Mutating a nanobody against a Fusarium SET domain protein

The target is a SET domain-containing protein from Fusarium.

Target sequence: MAAAVSNAHNSLPQARPSSAGQSHSDLLKVVRSDQPFKSAAISLVSLPPGALFAKITEATHAPRATWTSFQTGRDEHMEFNSDIVFINHSCDPNLVVDTARMEVRVADDRHIARGDELTWFYPSAEWEMAQSFPCECGTERCLVAIRGSRYVEPEKLKGYFLNQHIHELMEEQ

Starting nanobody: QLQLVESGGGLVQAGGSMRLSCAASRNIRFFIVGWHRQAPGKQRELVAKILLTLTYYADSVKGRFTISRDNTKNTVYLQMNSLKVEDTAVYYCAAAPPRVDVLYWGQGTQVTVSS

The two are predicted to dock like this:
């Protein structure tokens, strides 16, 4: 298997600030489904396990969790302010969102290919979500309802990347 | 909670124009927002939707209706031109946040197109 640091050549993002938010148009595209209110983020690149996918550079402080935010610390929430916000949850994800490094990486256990749907495990950053939702990922690991790591049995979290604030909050239970 | 409030409906003559507004109670910059309509005795149908810069229109309104958004006002618009009597309906704004399977509806605004 080739150890690739080749993402450095295709990671020269063309920053295109706009009132519609930050776009990563060389890395992902957001697609609509035939269902009126469904979307997905589709990879435009192929990358090996662990590779950097994108830096999170436009995030701003949010005083509380919102529909578009992610949790970055015990009491800290931030707005993505980019099309990364359209990356859906999966209980068997192909991406990791690392809030300490403010980056999105390919999961360590797989590659991504052009055309793959991009996903990350939301409880890896979210302790208590303001609104739960049913998970329809269809995988054997499926948690069925996504409410944040507080509501997941610790043994089911084994094997996932978890952000440091999640580890800390779990230890305090 | 997301609240959506439609405005701009009313009575208009066929061939006329009308602009509907959907004001949101919070930032919807990254939400999917759409307009549906329901004519008497008919099923509610999707008219148009917008996601970032991507738009969709039902065939019955293509070329006559334009959906747009103003993120500074948390508002989505439906510009309706060349109106026909068959466009008469209650028009509903609807929005979905990203990453979750939740849908919010406004209370609707009546559009009546007279001949």

Every structure and every effect on binding described here is a computed estimate, not a measurement.

1. What do the nanobody mutations R to Y at position 29 and L to V at position 51 do to the interaction? Nothing notable is predicted, so the starting design remains the incumbent. In CDR1, R29 only grazes the target, whereas Y29 rests against its A20. In CDR2, the shorter V51 keeps target F86 but loses V30. A gain may be offsetting a loss.

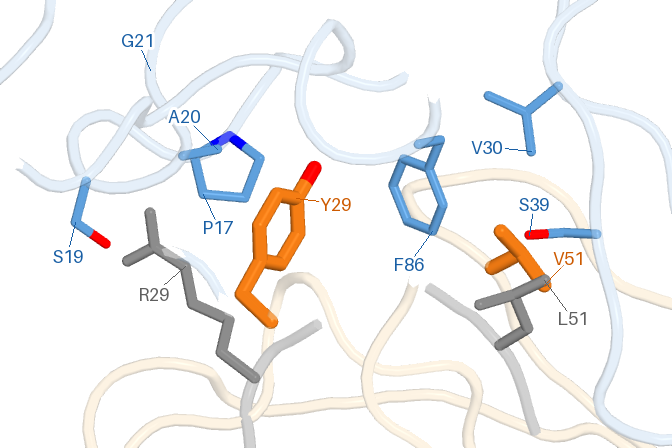
R to Y at position 29 and L to V at position 51, with old side chains gray, new ones orange, and target residues including A20, V30 and F86 blue. Here and below, any dashes link polar atoms that lie close in one sampled model; a bond that most other predictions lack is treated as absent in the text.

2. Is the variant with Y to W at position 104 a tighter or a looser binder than the incumbent? Tighter, by prediction, and it becomes the incumbent. This CDR3 residue gives up a hydrogen bond to target Q131 but stays against target W67. The broader ring probably suits that aromatic neighbour well enough to outweigh the lost bond.

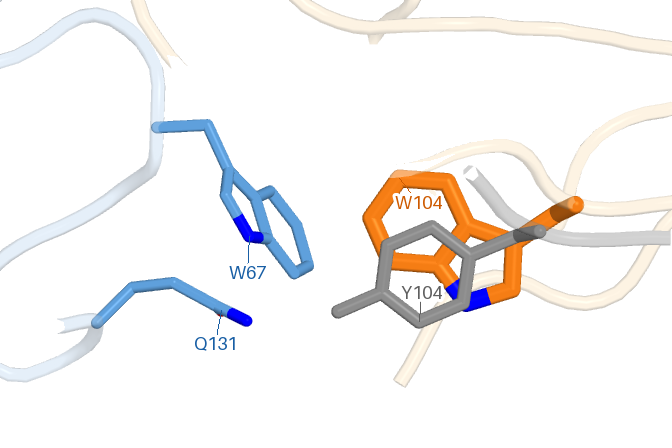
Y to W at position 104, beside target W67 and Q131.

3. Does R to T at position 29 make this a better binder? No, it is predicted to be worse and is dropped. In the incumbent, R29 hydrogen-bonds to the backbone of target S18. Threonine makes no lasting contact, presumably because it is too short.

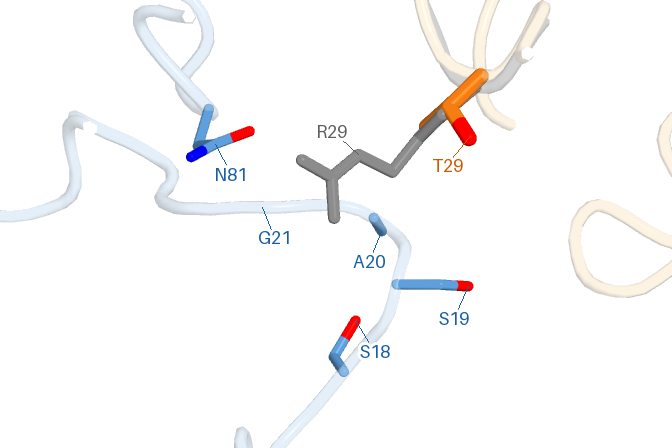
R to T at position 29, near target S18 to G21 and N81.

4. Is L to F at position 51 likely to strengthen, weaken or preserve binding? It weakens it greatly, by this estimate, and the incumbent stays. L51 fits against target V30 and F86, whereas the variant cannot be placed reliably on the target. A rigid ring may be too bulky for that space.

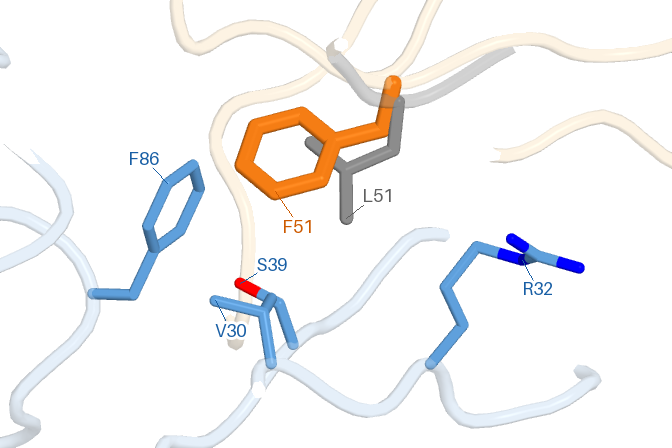
L to F at position 51, overlaid on the earlier design's pose near target V30 and F86.

5. What do A to W at position 96 and V to L at position 102 do to the interaction? They are predicted to loosen it sharply, and neither is kept. In the incumbent's CDR3, A96 touches target F37 and V102 touches target Q131. The variant has no dependable binding arrangement. Crowding by tryptophan is plausible, but this round does not separate the mutations.

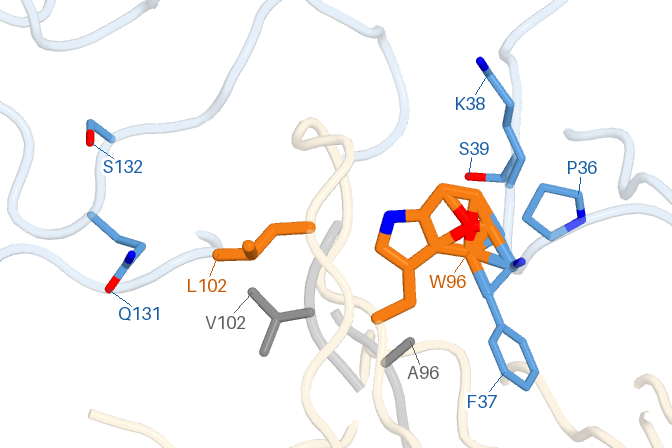
A to W at position 96 and V to L at position 102, with target F37, K38 and Q131.

6. With F to I at position 30 and D to P at position 101, is the nanobody tighter or looser than the incumbent? Neither: predicted affinity is about level, so the incumbent stands. In CDR1, I30 retains target V85 and F86 while trading N81 and S82 for T68. In CDR3, position 101 switches from target K38 to F133. Nanobody R99 gains a hydrogen bond to the backbone of target T68, and nanobody R26 leaves target W67. These exchanges may roughly cancel.

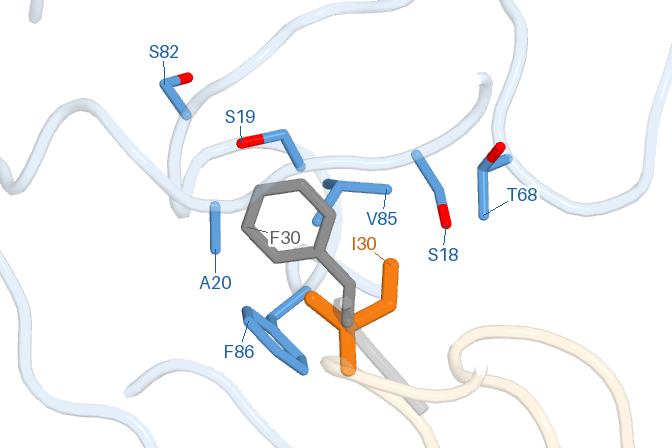
F to I at position 30, near target T68, S82, V85 and F86.

7. Do R to P at position 29 and Y to M at position 56 make a better binder? No, the prediction is a far worse one, and both are discarded. Beforehand, R29 bonds to the backbone of target S18 and Y56, in CDR2, brushes target R32. Afterwards the complex is too uncertain to read. Proline could distort CDR1, though the methionine may also contribute.

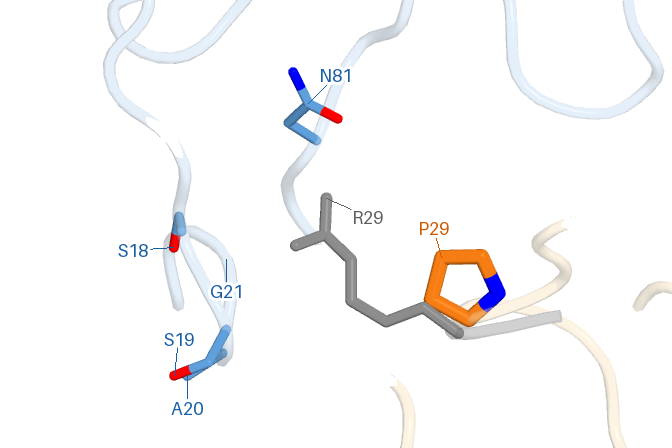
R to P at position 29, overlaid on the earlier design's pose near target S18 and N81.

8. Would L to V at position 54 strengthen, weaken or preserve binding? It is expected to weaken it, so leucine stays. This CDR2 residue lightly touches target V30 and R32, and valine skims only R32. So small a change in contact does not clearly explain the loss.

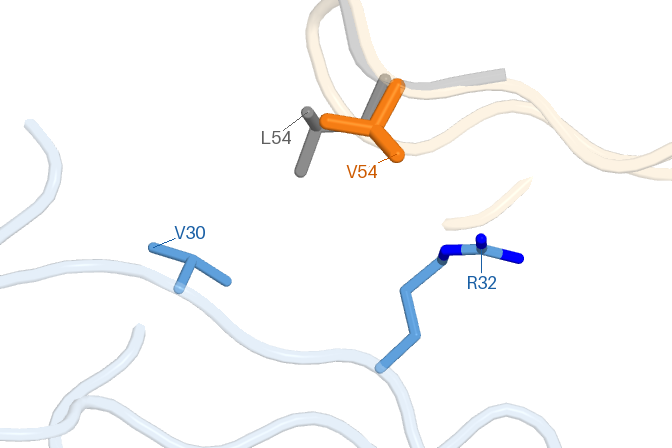
L to V at position 54, beside target V30 and R32.

9. What happens to the interaction with F to L at position 30 and V to M at position 33? It loosens greatly in the prediction, and the incumbent stands. Of these CDR1 residues, F30 lies against target N81, S82, V85 and F86, while V33 hardly reaches target F37. The variant has no trustworthy placement, and neither mutation can be singled out.

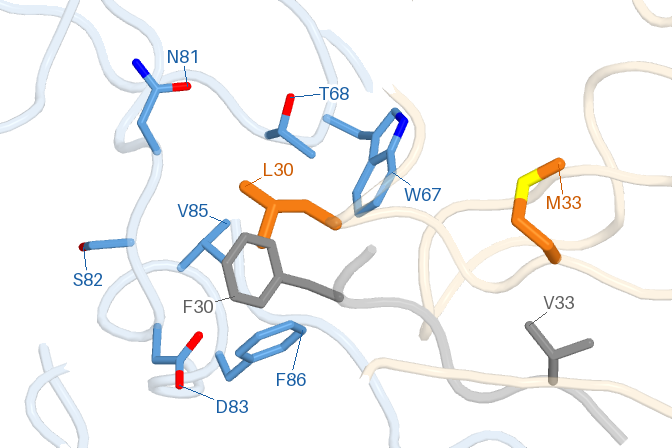
F to L at position 30 and V to M at position 33, with target N81, S82, V85 and F86.

10. Does F to Y at position 31 give a tighter or a looser binder than the incumbent? Looser, as modelled, and it is not kept. F31, in CDR1, grazes target W67 and T68, while Y31 settles against T68. Target W67 also loses nanobody R26 and picks up nanobody V102. Accommodating the added hydroxyl may shift the loops unfavorably.

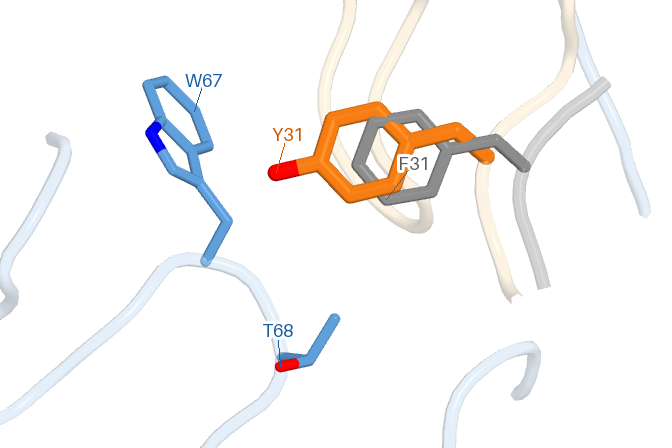
F to Y at position 31, beside target W67 and T68.

11. Do R to G at position 29 and F to R at position 30 improve the binder? No, it is predicted to be much worse, and both are dropped. The incumbent uses R29 to bond to target S18 and F30 to cover a patch including target V85 and F86. No convincing complex emerges for the variant. Glycine's flexibility, a charge on that nonpolar patch, or both could be responsible.

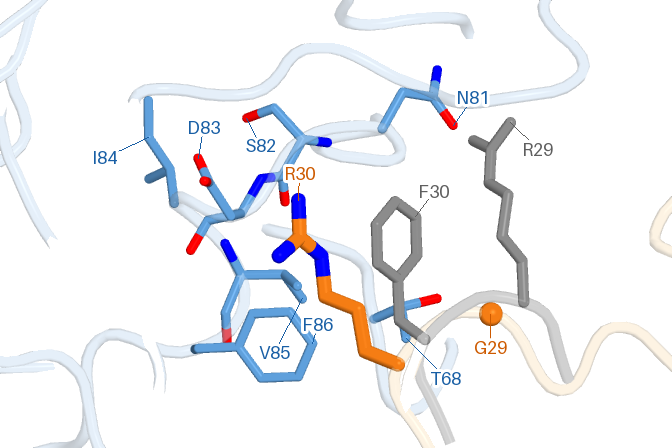
R to G at position 29 and F to R at position 30, overlaid on the earlier design's pose near target N81, V85 and F86.

12. Is R to S at position 99 expected to strengthen, weaken or preserve binding? It weakens it severely, by this estimate, so arginine stays. From CDR3, R99 hydrogen-bonds to the backbone of target W67 and S69 and lies along T68, V85 and Y122. The variant cannot be positioned with confidence. Serine probably lacks the reach to replace either the bonds or the packing.

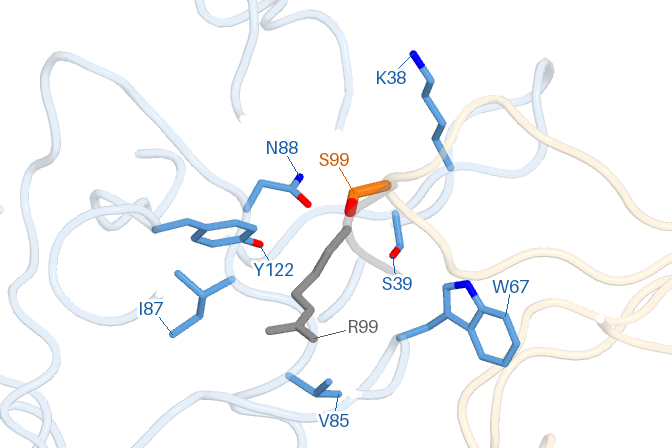
R to S at position 99, overlaid on the earlier design's pose near target W67, V85 and Y122.

13. What do R to M at position 99 and L to Q at position 103 do to the interaction? They are computed to loosen it greatly and are set aside. The bound arrangement becomes uncertain. Methionine is long but cannot donate arginine's hydrogen bonds, and glutamine puts a polar group where L103, also in CDR3, meets target F37. Round 12 suggests that losing R99 could be enough by itself.

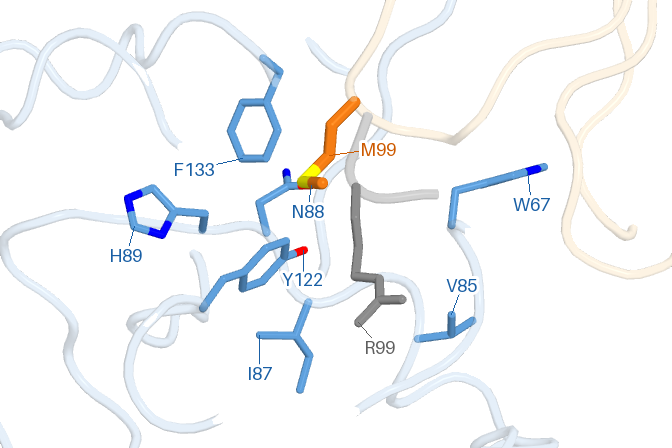
R to M at position 99, near target W67, V85 and Y122.

14. With A to L at position 96 and W to Y at position 104, is binding tighter or looser than the incumbent's? Far looser, by prediction, and neither is adopted. L96 still touches target F37, and Y104 keeps target W67 and recovers its bond to Q131. Nanobody F30 and V100 add contacts with target T68 and Q131, respectively, so the contacts alone do not explain the drop. Undoing round 2 probably costs something, and bulk at position 96 may cost more.

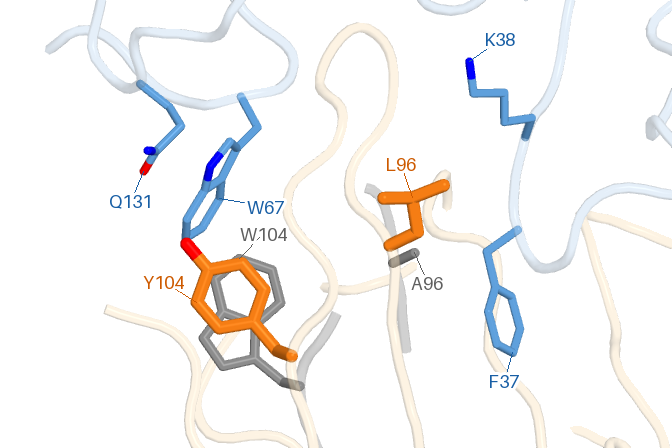
A to L at position 96 and W to Y at position 104, with target F37, W67 and Q131.

15. Do G to A at position 34 and D to N at position 101 make a better binder? Yes, they are predicted to, and both join W104 in the new incumbent. In CDR1, alanine's methyl group rests on target F37, which glycine scarcely reaches. N101 lies against target K38 as D101 does, but without the charge. Snugger packing or the neutral side chain could account for the gain, as neither is tested alone.

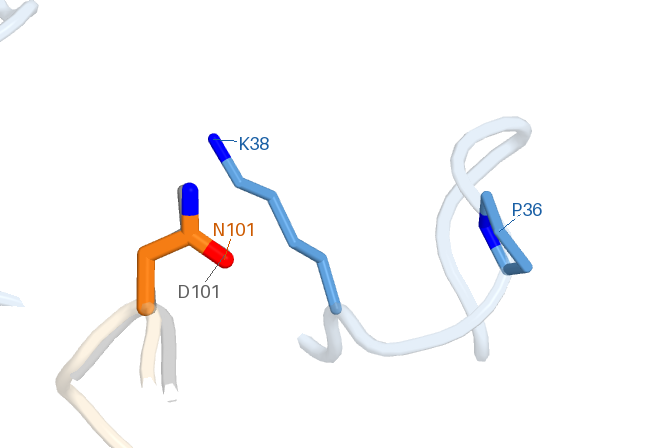
D to N at position 101, near target P36 and K38.

16. Would A to K at position 96 strengthen, weaken or preserve binding? The estimate is that it weakens it, so alanine stays. Lysine keeps the contact with target F37 and even adds a hydrogen bond to its backbone. Together with rounds 5 and 14, this suggests there is little room for a large side chain here.

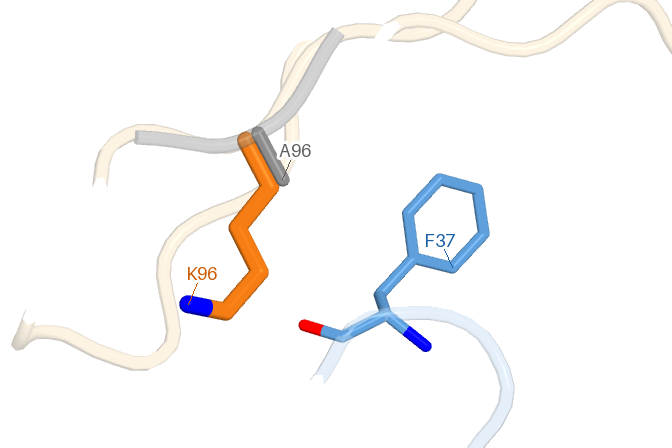
A to K at position 96, beside target F37.

17. What does F to L at position 31 do to the interaction? It is predicted to loosen it sharply and is rejected. F31's faint touch on target T68 disappears, and nanobody K49 no longer rests on target R32. These changes seem small for such a loss. Given round 10, phenylalanine may help hold CDR1 in shape.

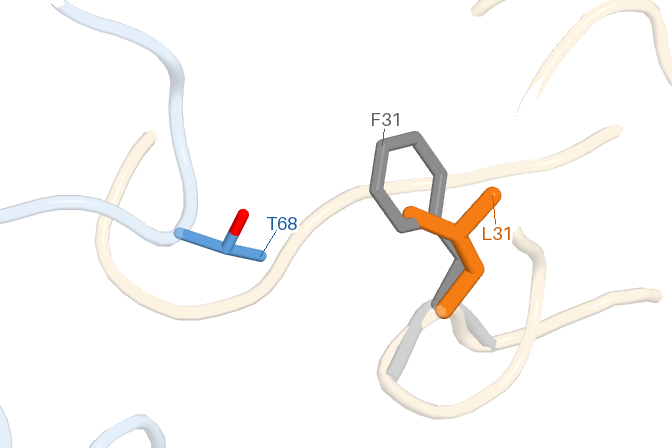
F to L at position 31, near target T68.

18. Is the variant with L to V at position 51 tighter or looser than the incumbent? Much looser, as computed, so leucine stays. Valine again keeps target F86 and loses V30. New contacts from nanobody Y56 to target R32 and nanobody V100 to target W67 apparently do not compensate. In round 1, Y29 or the different surrounding sequence may mask this cost.

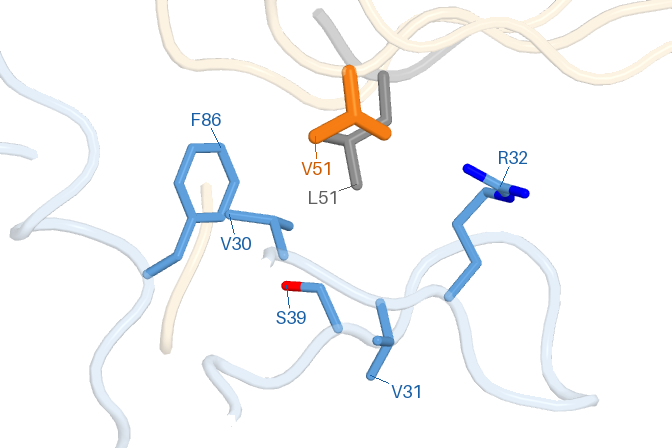
L to V at position 51, near target V30, R32 and F86.

The best design is the incumbent from round 15, which is predicted to bind far better than the start. It carries G to A at position 34, D to N at position 101 and Y to W at position 104.

Final nanobody: QLQLVESGGGLVQAGGSMRLSCAASRNIRFFIVAWHRQAPGKQRELVAKILLTLTYYADSVKGRFTISRDNTKNTVYLQMNSLKVEDTAVYYCAAAPPRVNVLWWGQGTQVTVSS

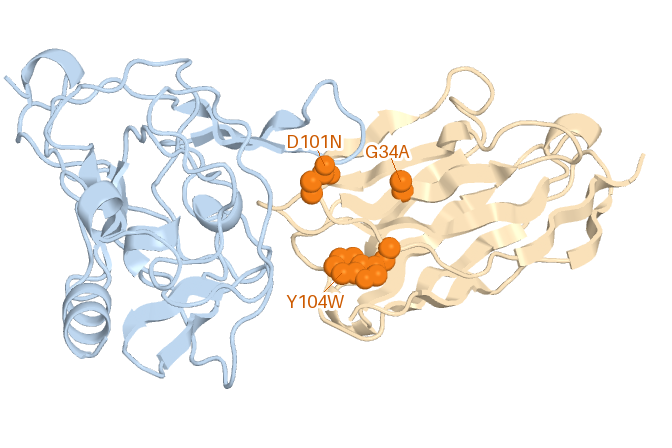
The final complex, with the target pale blue, the nanobody pale orange and the side chains that differ from the start as orange spheres.

What does this target want from a binder? The predictions favor closely fitted packing around its aromatic residues. Target F37 is surrounded by nanobody I32, A34, H36, A94, A96 and L103, with a small side chain preferred at 96. Target W67 meets nanobody P97 and W104, where tryptophan outperforms tyrosine. The target's V30, V85 and F86 take the nonpolar F30, L51, L52 and P98 of the nanobody, with leucine the best size tried at 51. Nanobody R99 supplies a long side chain that hydrogen-bonds to the target's backbone, and A34 and N101 are favored as a pair.

The predictions argue against enlarging nanobody A96, replacing R99, or making L51 larger or smaller. Less certainly, they disfavor charged or polar groups at positions 30 and 103. They also favor keeping nanobody R29, F31 and L54, whose light contacts understate the cost of changing them.